Target, an NYN domain-containing protein from Nocardiaceae: MTTAPISAVHRRIPRTGRHRSVRPRTLHLIDLENLVDGQVTTQTCTAAWEEYRRCLDVRWDDHVLVAVSEKNALTAFLALPGTVQKVVGHNRPDGADHALVDAVPLGWAQARFQQVVIASGDHFFTSLAENLTTAGMLVVQAIGGGWTSAELYRACPSQYYLTDLQRRFHKGLSPVPTR

Starting design, a 94-residue minibinder: QDDDDEDEYEEEIFAEKIQRSLRNLGSFIKLLPKLFRKYREVSKSGGGSDEEREELLREALELLVKFLQDVPAAFEILARFLEFLERRRERRRQ

In silico complex, binder last:
Amino acid sequence: MTTAPISAVHRRIPRTGRHRSVRPRTLHLIDLENLVDGQVTTQTCTAAWEEYRRCLDVRWDDHVLVAVSEKNALTAFLALPGTVQKVVGHNRPDGADHALVDAVPLGWAQARFQQVVIASGDHFFTSLAENLTTAGMLVVQAIGGGWTSAELYRACPSQYYLTDLQRRFHKGLSPVPTR
Amino acid sequence: QDDDDEDEYEEEIFAEKIQRSLRNLGSFIKLLPKLFRKYREVSKSGGGSDEEREELLREALELLVKFLQDVPAAFEILARFLEFLERRRERRRQ
């Protein structure tokens, strides 16, 4: 049986004169169209953001990226505060998803954040989740009103359920898969 | 040395918030002309209902109002940055 605790060596050595470990930060990657099950309106997006901000405890020093396609960009700007960065993708399949992944250089994220929340069920983000985990970040999946793939679900070590969104779109409160 | 680490942390956060504001502003600048062109197309064709034209105008005005509401948030970021610089200057005098 293993008896030596890995945490027995806790002496930190400052690498650049910065103590980032004293102020853990979360990067929030929000696939807005997935959270609201494609029903992108000012009302649904406002409600989604209000639940997300409260439940995921979005802090002043966190960073929030919300991705939408061009067709939904106006609604995202109307519904969401200026403190949220909007990332606009092309009007094509996965256009918003591509824009979101492109906005997250791995080295940039690794240098600044200890935790990443992927608010989506879309399997498109599976490789991102795996890469972030390999880079040493804690990855949490936030599950809202949209379809949730088993592939992304398995790639994320933990999940958070946005229950008001799930009730709005008649989703069960249990984890995937459905089929 | 702990104060220097906190200063570097806060400076990085301010830089990120400033970059975010600039990126959102860039997106606003791209969205407004598109919405204005759509309004003109509906108005000039004569095919849109009065309600459709009014909806487009309302959306354009709401987007502009939203843009202007973000100005106080940007001033808050700048004000907090100036306070940060003041605190750092005071510490360096000690």

The site had a polar region, including target R25, W60, D61, H63, Q85 and R112, and a hydrophobic patch formed by target A73, L74, F77 and L78. The binder laid its first helix across both, while its second helix added contacts at the patch. All structures and binding outcomes described here were computed, and none was measured.

## Trial 1: E6Q/L63W

If tested, E6Q/L63W should come out level with the starting design. Binder E6, early in the first helix, had formed a salt bridge with target R23, which neutral glutamine gave up. In the second helix, L63 had packed against target L74 and L78, whereas tryptophan reached only L74. Neither lost contact appeared essential, and the starting sequence remained the working design.

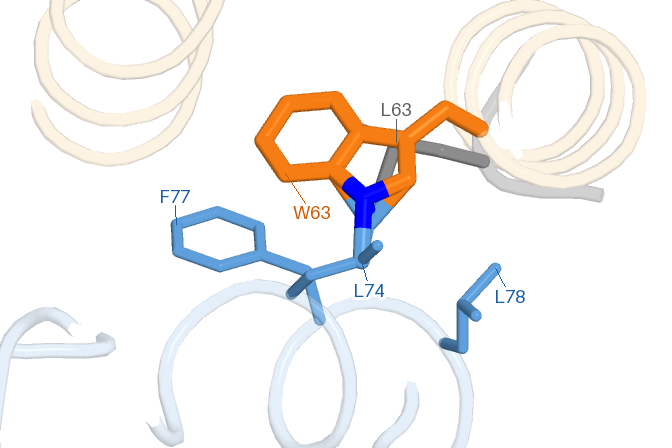
L63W beside target L74, F77 and L78, with the old side chain gray, the new one orange and target residues blue. Only one of the repeated predictions is pictured each time, with dashes for its possible hydrogen bonds; the text follows the consensus of the predictions, so the two can differ.

## Trial 2: S21I

The modelled interface after S21I was plausibly as stable as before. Neither serine nor isoleucine at this first-helix position touched the target consistently, so the added hydrophobic surface had no partner there. The mutation was not kept.

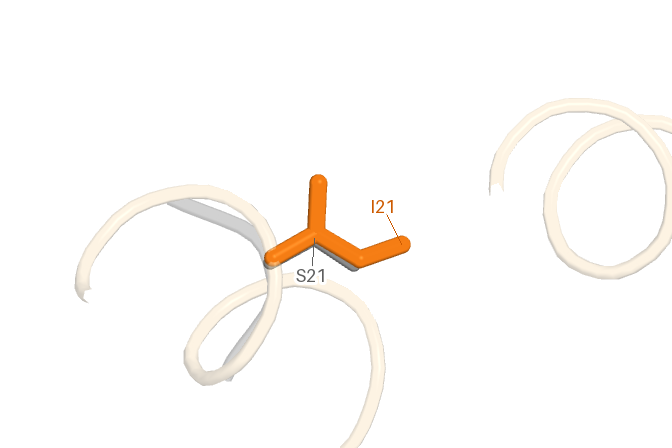
S21I, with no target residue near enough to draw.

## Trial 3: Q1G

Relative to the working design, Q1G seemed to leave predicted complex formation unaffected. The binder's N-terminal residue made no lasting target contact with or without its side chain, and the working design retained glutamine.

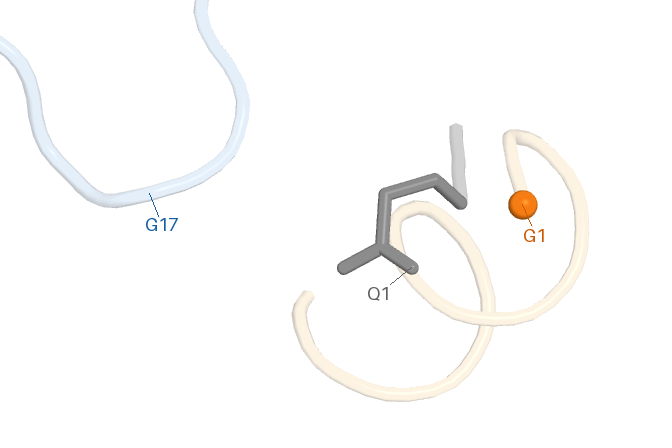
Q1G near target G17.

## Trial 4: R80E

The binder bearing R80E was predicted to perform like the working design. R80, in the second helix, had no stable partner on the target, and glutamate only grazed target R18. An acid can pair with arginine, but this encounter was probably too marginal to help. It was not adopted here.

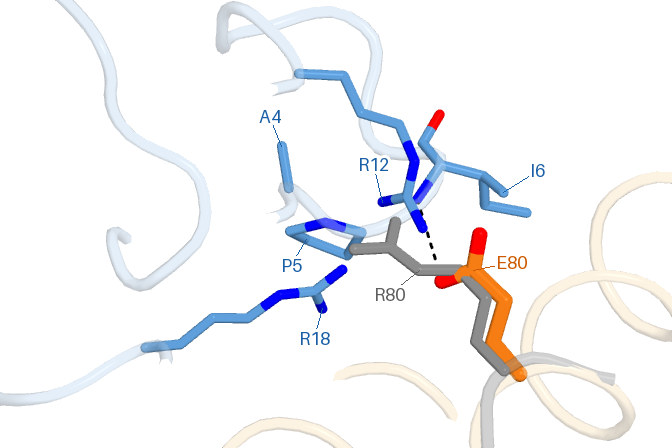
R80E near target A4, P5, I6, R12 and R18, with the old binder laid onto the new pose.

## Trial 5: L63Q

With L63Q in place, the target was predicted to be engaged about as well as by the working design. Glutamine lost leucine's contact with target L78, but still packed against L74 and hydrogen-bonded to its backbone. Position 63 had now accepted both an aromatic and a polar residue, suggesting that leucine's exact fit mattered little. Leucine stayed for the next trial.

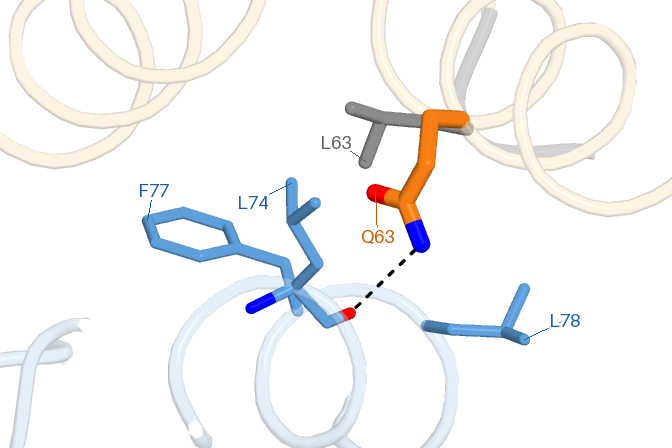
L63Q beside target L74, F77 and L78.

## Trial 6: R20Q

In terms of predicted binding, R20Q was an improvement over the working design. Binder R20, midway along the first helix, had hydrogen-bonded to the backbone of target G82 and T83 and packed against T83 and Q85. Glutamine instead lay against target H63 and Q85, hydrogen-bonding to both and to the backbone of V64. Nearby, binder E16 gained a hydrogen bond to target H63, and binder K17 to the backbone of target D62.

An amide can both donate and accept hydrogen bonds, whereas arginine's side chain only donates. That versatility, with a shorter reach, probably suited these target strands. The R20Q binder became the working design.

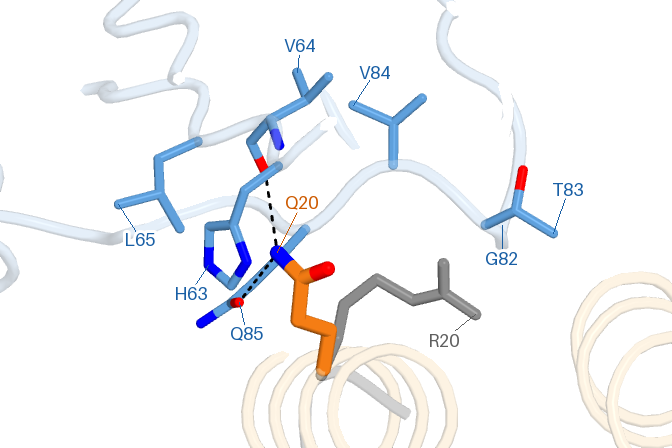
R20Q among target H63, V64, L65, G82, T83, V84 and Q85.

## Trial 7: I13V/F14I

If tested, I13V/F14I should come out far behind the working design. Binder I13 had packed against target R25, W60 and D61, and the shorter valine no longer reached R25. F14 had rested against target W60, a contact isoleucine did not maintain. The hydrogen bonds from binder E16 to target H63 and from binder Q20 to target Q85 also disappeared. Thinner packing around W60 may have loosened the helix's hold, although this trial could not separate the mutations. Both were discarded.

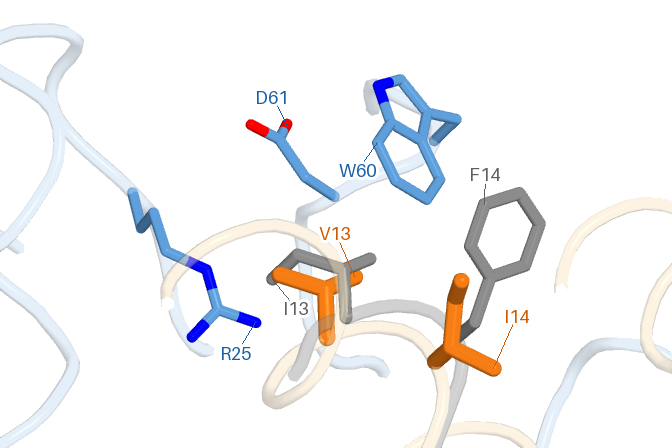
I13V/F14I beside target R25, W60 and D61.

## Trial 8: D2E/N24V

The modelled interface after D2E/N24V was plausibly much less stable. Near the binder's tip, D2 had touched target T16, while E2 found no regular partner. Binder N24 had packed against target F77 and Q85 and hydrogen-bonded to the backbone of G82 and K86. Valine, whose side chain cannot hydrogen-bond, kept only the Q85 contact. Losing these central bonds was the likelier cause, but neither mutation was tried alone. Neither was kept.

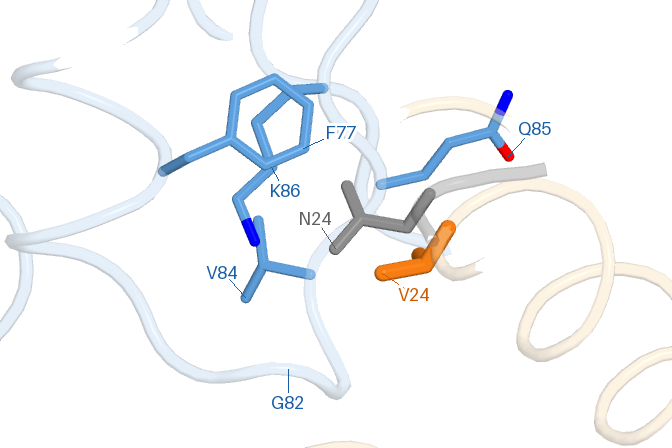
N24V among target F77, G82, V84, Q85 and K86.

## Trial 9: E16W/I77Y

Relative to the working design, E16W/I77Y seemed to strongly disfavor complex formation in the prediction. Binder E16 had formed salt bridges with target R25 and R112 and a hydrogen bond with H63. Tryptophan replaced these with packing against target H63, L65 and W108. In the second helix, Y77 met target T83, where I77 had made no consistent contact.

The binder shifted position, and its K17 lost hold of target W60. Either large ring might have forced that move, and the pair was dropped.

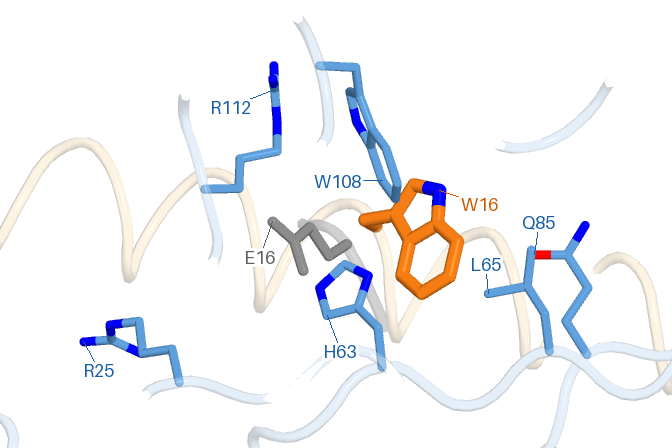
E16W among target R25, H63, L65, Q85, W108 and R112.

## Trial 10: E16Y/K17A

The binder bearing E16Y/K17A was predicted to underperform the working design by a wide margin. Tyrosine removed the charge facing target R25 and R112. Alanine removed the long side chain of binder K17, which had lain against target W60 and hydrogen-bonded to the backbone of W60 and D62. No reliable binding arrangement emerged, so new contacts could not be read, nor the loss assigned to one mutation. The working design was unchanged.

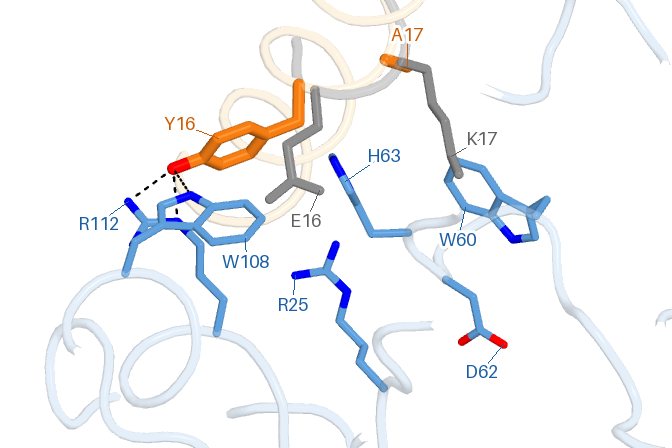
E16Y/K17A with target R25, W60, D62, H63, W108 and R112.

## Trial 11: E6W

With E6W in place, the target was predicted to be engaged less well than by the working design. Binder E6 no longer had a steady partner by this stage, and tryptophan merely brushed target R20. Further along, binder K17 and K66 lost their bonds to the backbone of target D62 and F77, respectively. Since glutamine had been tolerated here, bulk seemed a likelier problem than lost charge. E6 was retained.

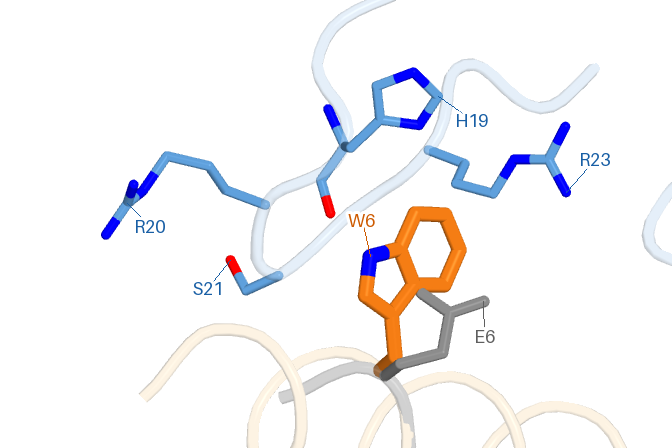
E6W near target H19, R20, S21 and R23.

## Trial 12: K34W

In terms of predicted binding, K34W was a large step backward. Binder K34, late in the first helix, had formed a salt bridge with target E70 in the starting design but only skimmed it in the working design. Tryptophan made no lasting contact, and binder K66 lost its bond to the backbone of target F77. Charge attraction may have contributed, but the contacts did not explain so large a loss. K34 stayed.

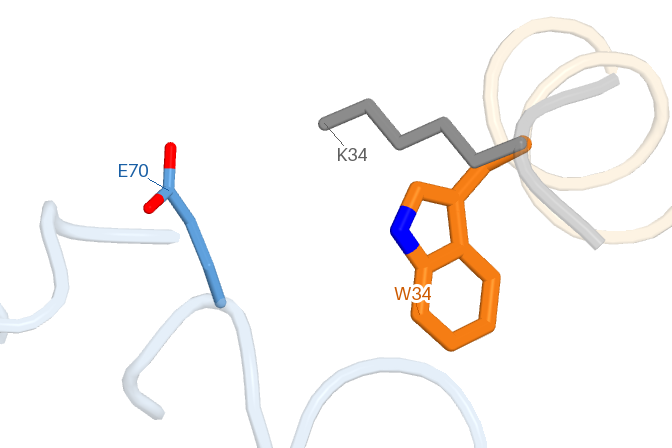
K34W near target E70.

## Trial 13: L63A/R80E

If tested, L63A/R80E should come out ahead of the working design. Alanine made only glancing contact with target L74 and L78, where leucine had packed, and binder E59 regained contact with L74. Binder R80 had by now come to rest against target W60, and glutamate gave that up.

The contacts offered no clear reason for the gain. A smaller residue may have let the second helix settle, or the charge reversal may have suited this arginine-rich target. R80E alone had made little difference before R20Q, and L63A was never isolated, so credit went to the pair. Both joined the working design.

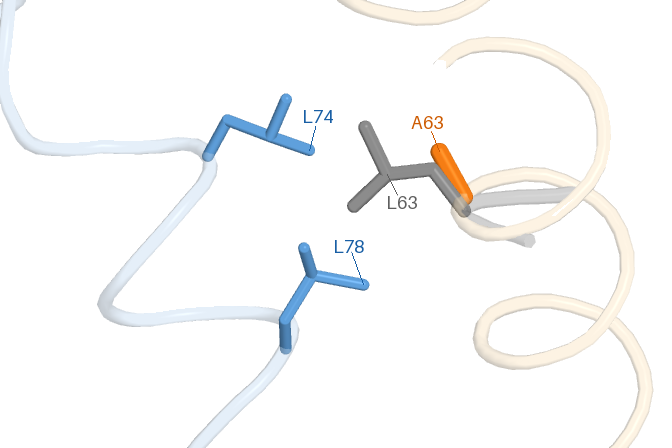
L63A beside target L74 and L78.

## Trial 14: I13V

The modelled interface after I13V was plausibly as stable as before. Valine again kept target W60 and D61 while losing R25, and binder E16 again lost its bond to target H63. This tolerance pointed to F14I, or the combination, as the source of the loss in trial 7, although the background had since changed. I13 was retained.

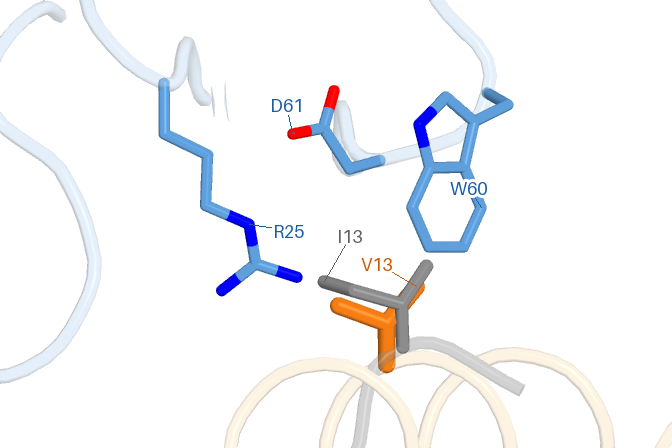
I13V beside target R25, W60 and D61.

## Trial 15: E16S

Relative to the working design, E16S seemed to leave predicted complex formation unaffected. Serine surrendered the salt bridges to target R25 and R112 but preserved a hydrogen bond to H63. The charge was therefore apparently dispensable, and the losses in trials 9 and 10 more likely reflected aromatic bulk or the accompanying mutations. E16 stayed in place.

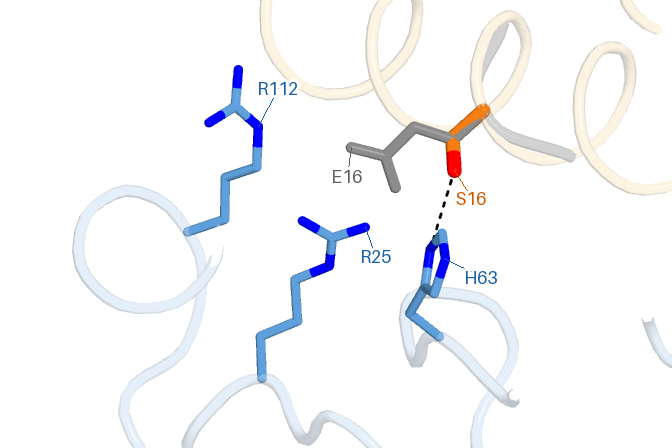
E16S near target R25, H63 and R112.

## Trial 16: R23H

The binder bearing R23H was predicted to perform like the working design. Binder R23, in the first helix, had packed against target Q85, and histidine hydrogen-bonded to it instead. One modest contact seemed to substitute for another, and the mutation was not adopted.

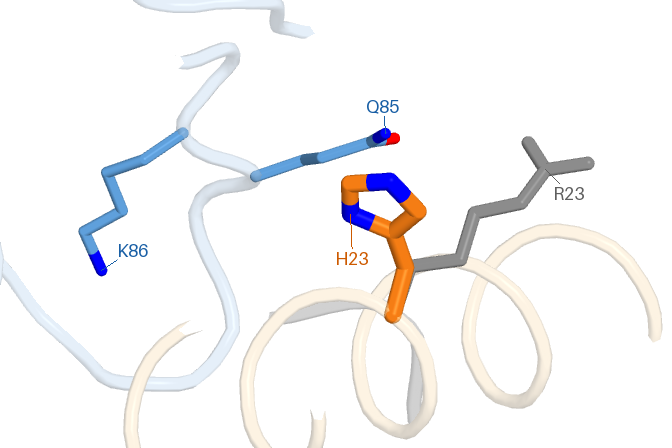
R23H beside target Q85 and K86.

## The final design

The best design carried R20Q/L63A/R80E. It was predicted to bind far better than the start, with a confidently modelled interface.

Final sequence: QDDDDEDEYEEEIFAEKIQQSLRNLGSFIKLLPKLFRKYREVSKSGGGSDEEREELLREALEALVKFLQDVPAAFEILAEFLEFLERRRERRRQ

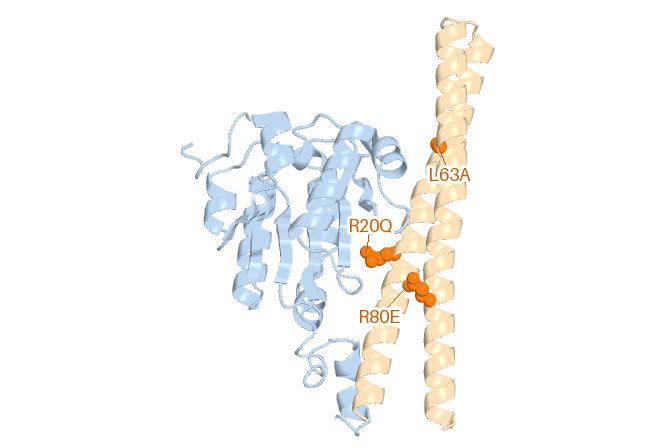
The final complex, with the target pale blue, the binder pale orange and the side chains that differ from the start as orange spheres.

## What the target wants

The predictions favored a first helix with hydrogen-bonding amides at its center. Binder Q20, facing target H63, V64 and Q85, had the clearest support, while N24 appeared to secure the target backbone at G82 and K86.

Around target W60, they favored isoleucine or valine at binder position 13 and, on evidence from paired mutations only, keeping F14 and K17. Position 16 accepted glutamate or serine, both able to bond to target H63. Binder F28, L31 and L35 covered the hydrophobic patch around target L74 and F77, though they were never varied. In the second helix, a small residue at 63 was favored together with an acid at 80.

The predictions argued against tryptophan at binder positions 6 and 34 and, less certainly, against aromatic rings at 16 or a nonpolar residue at 24.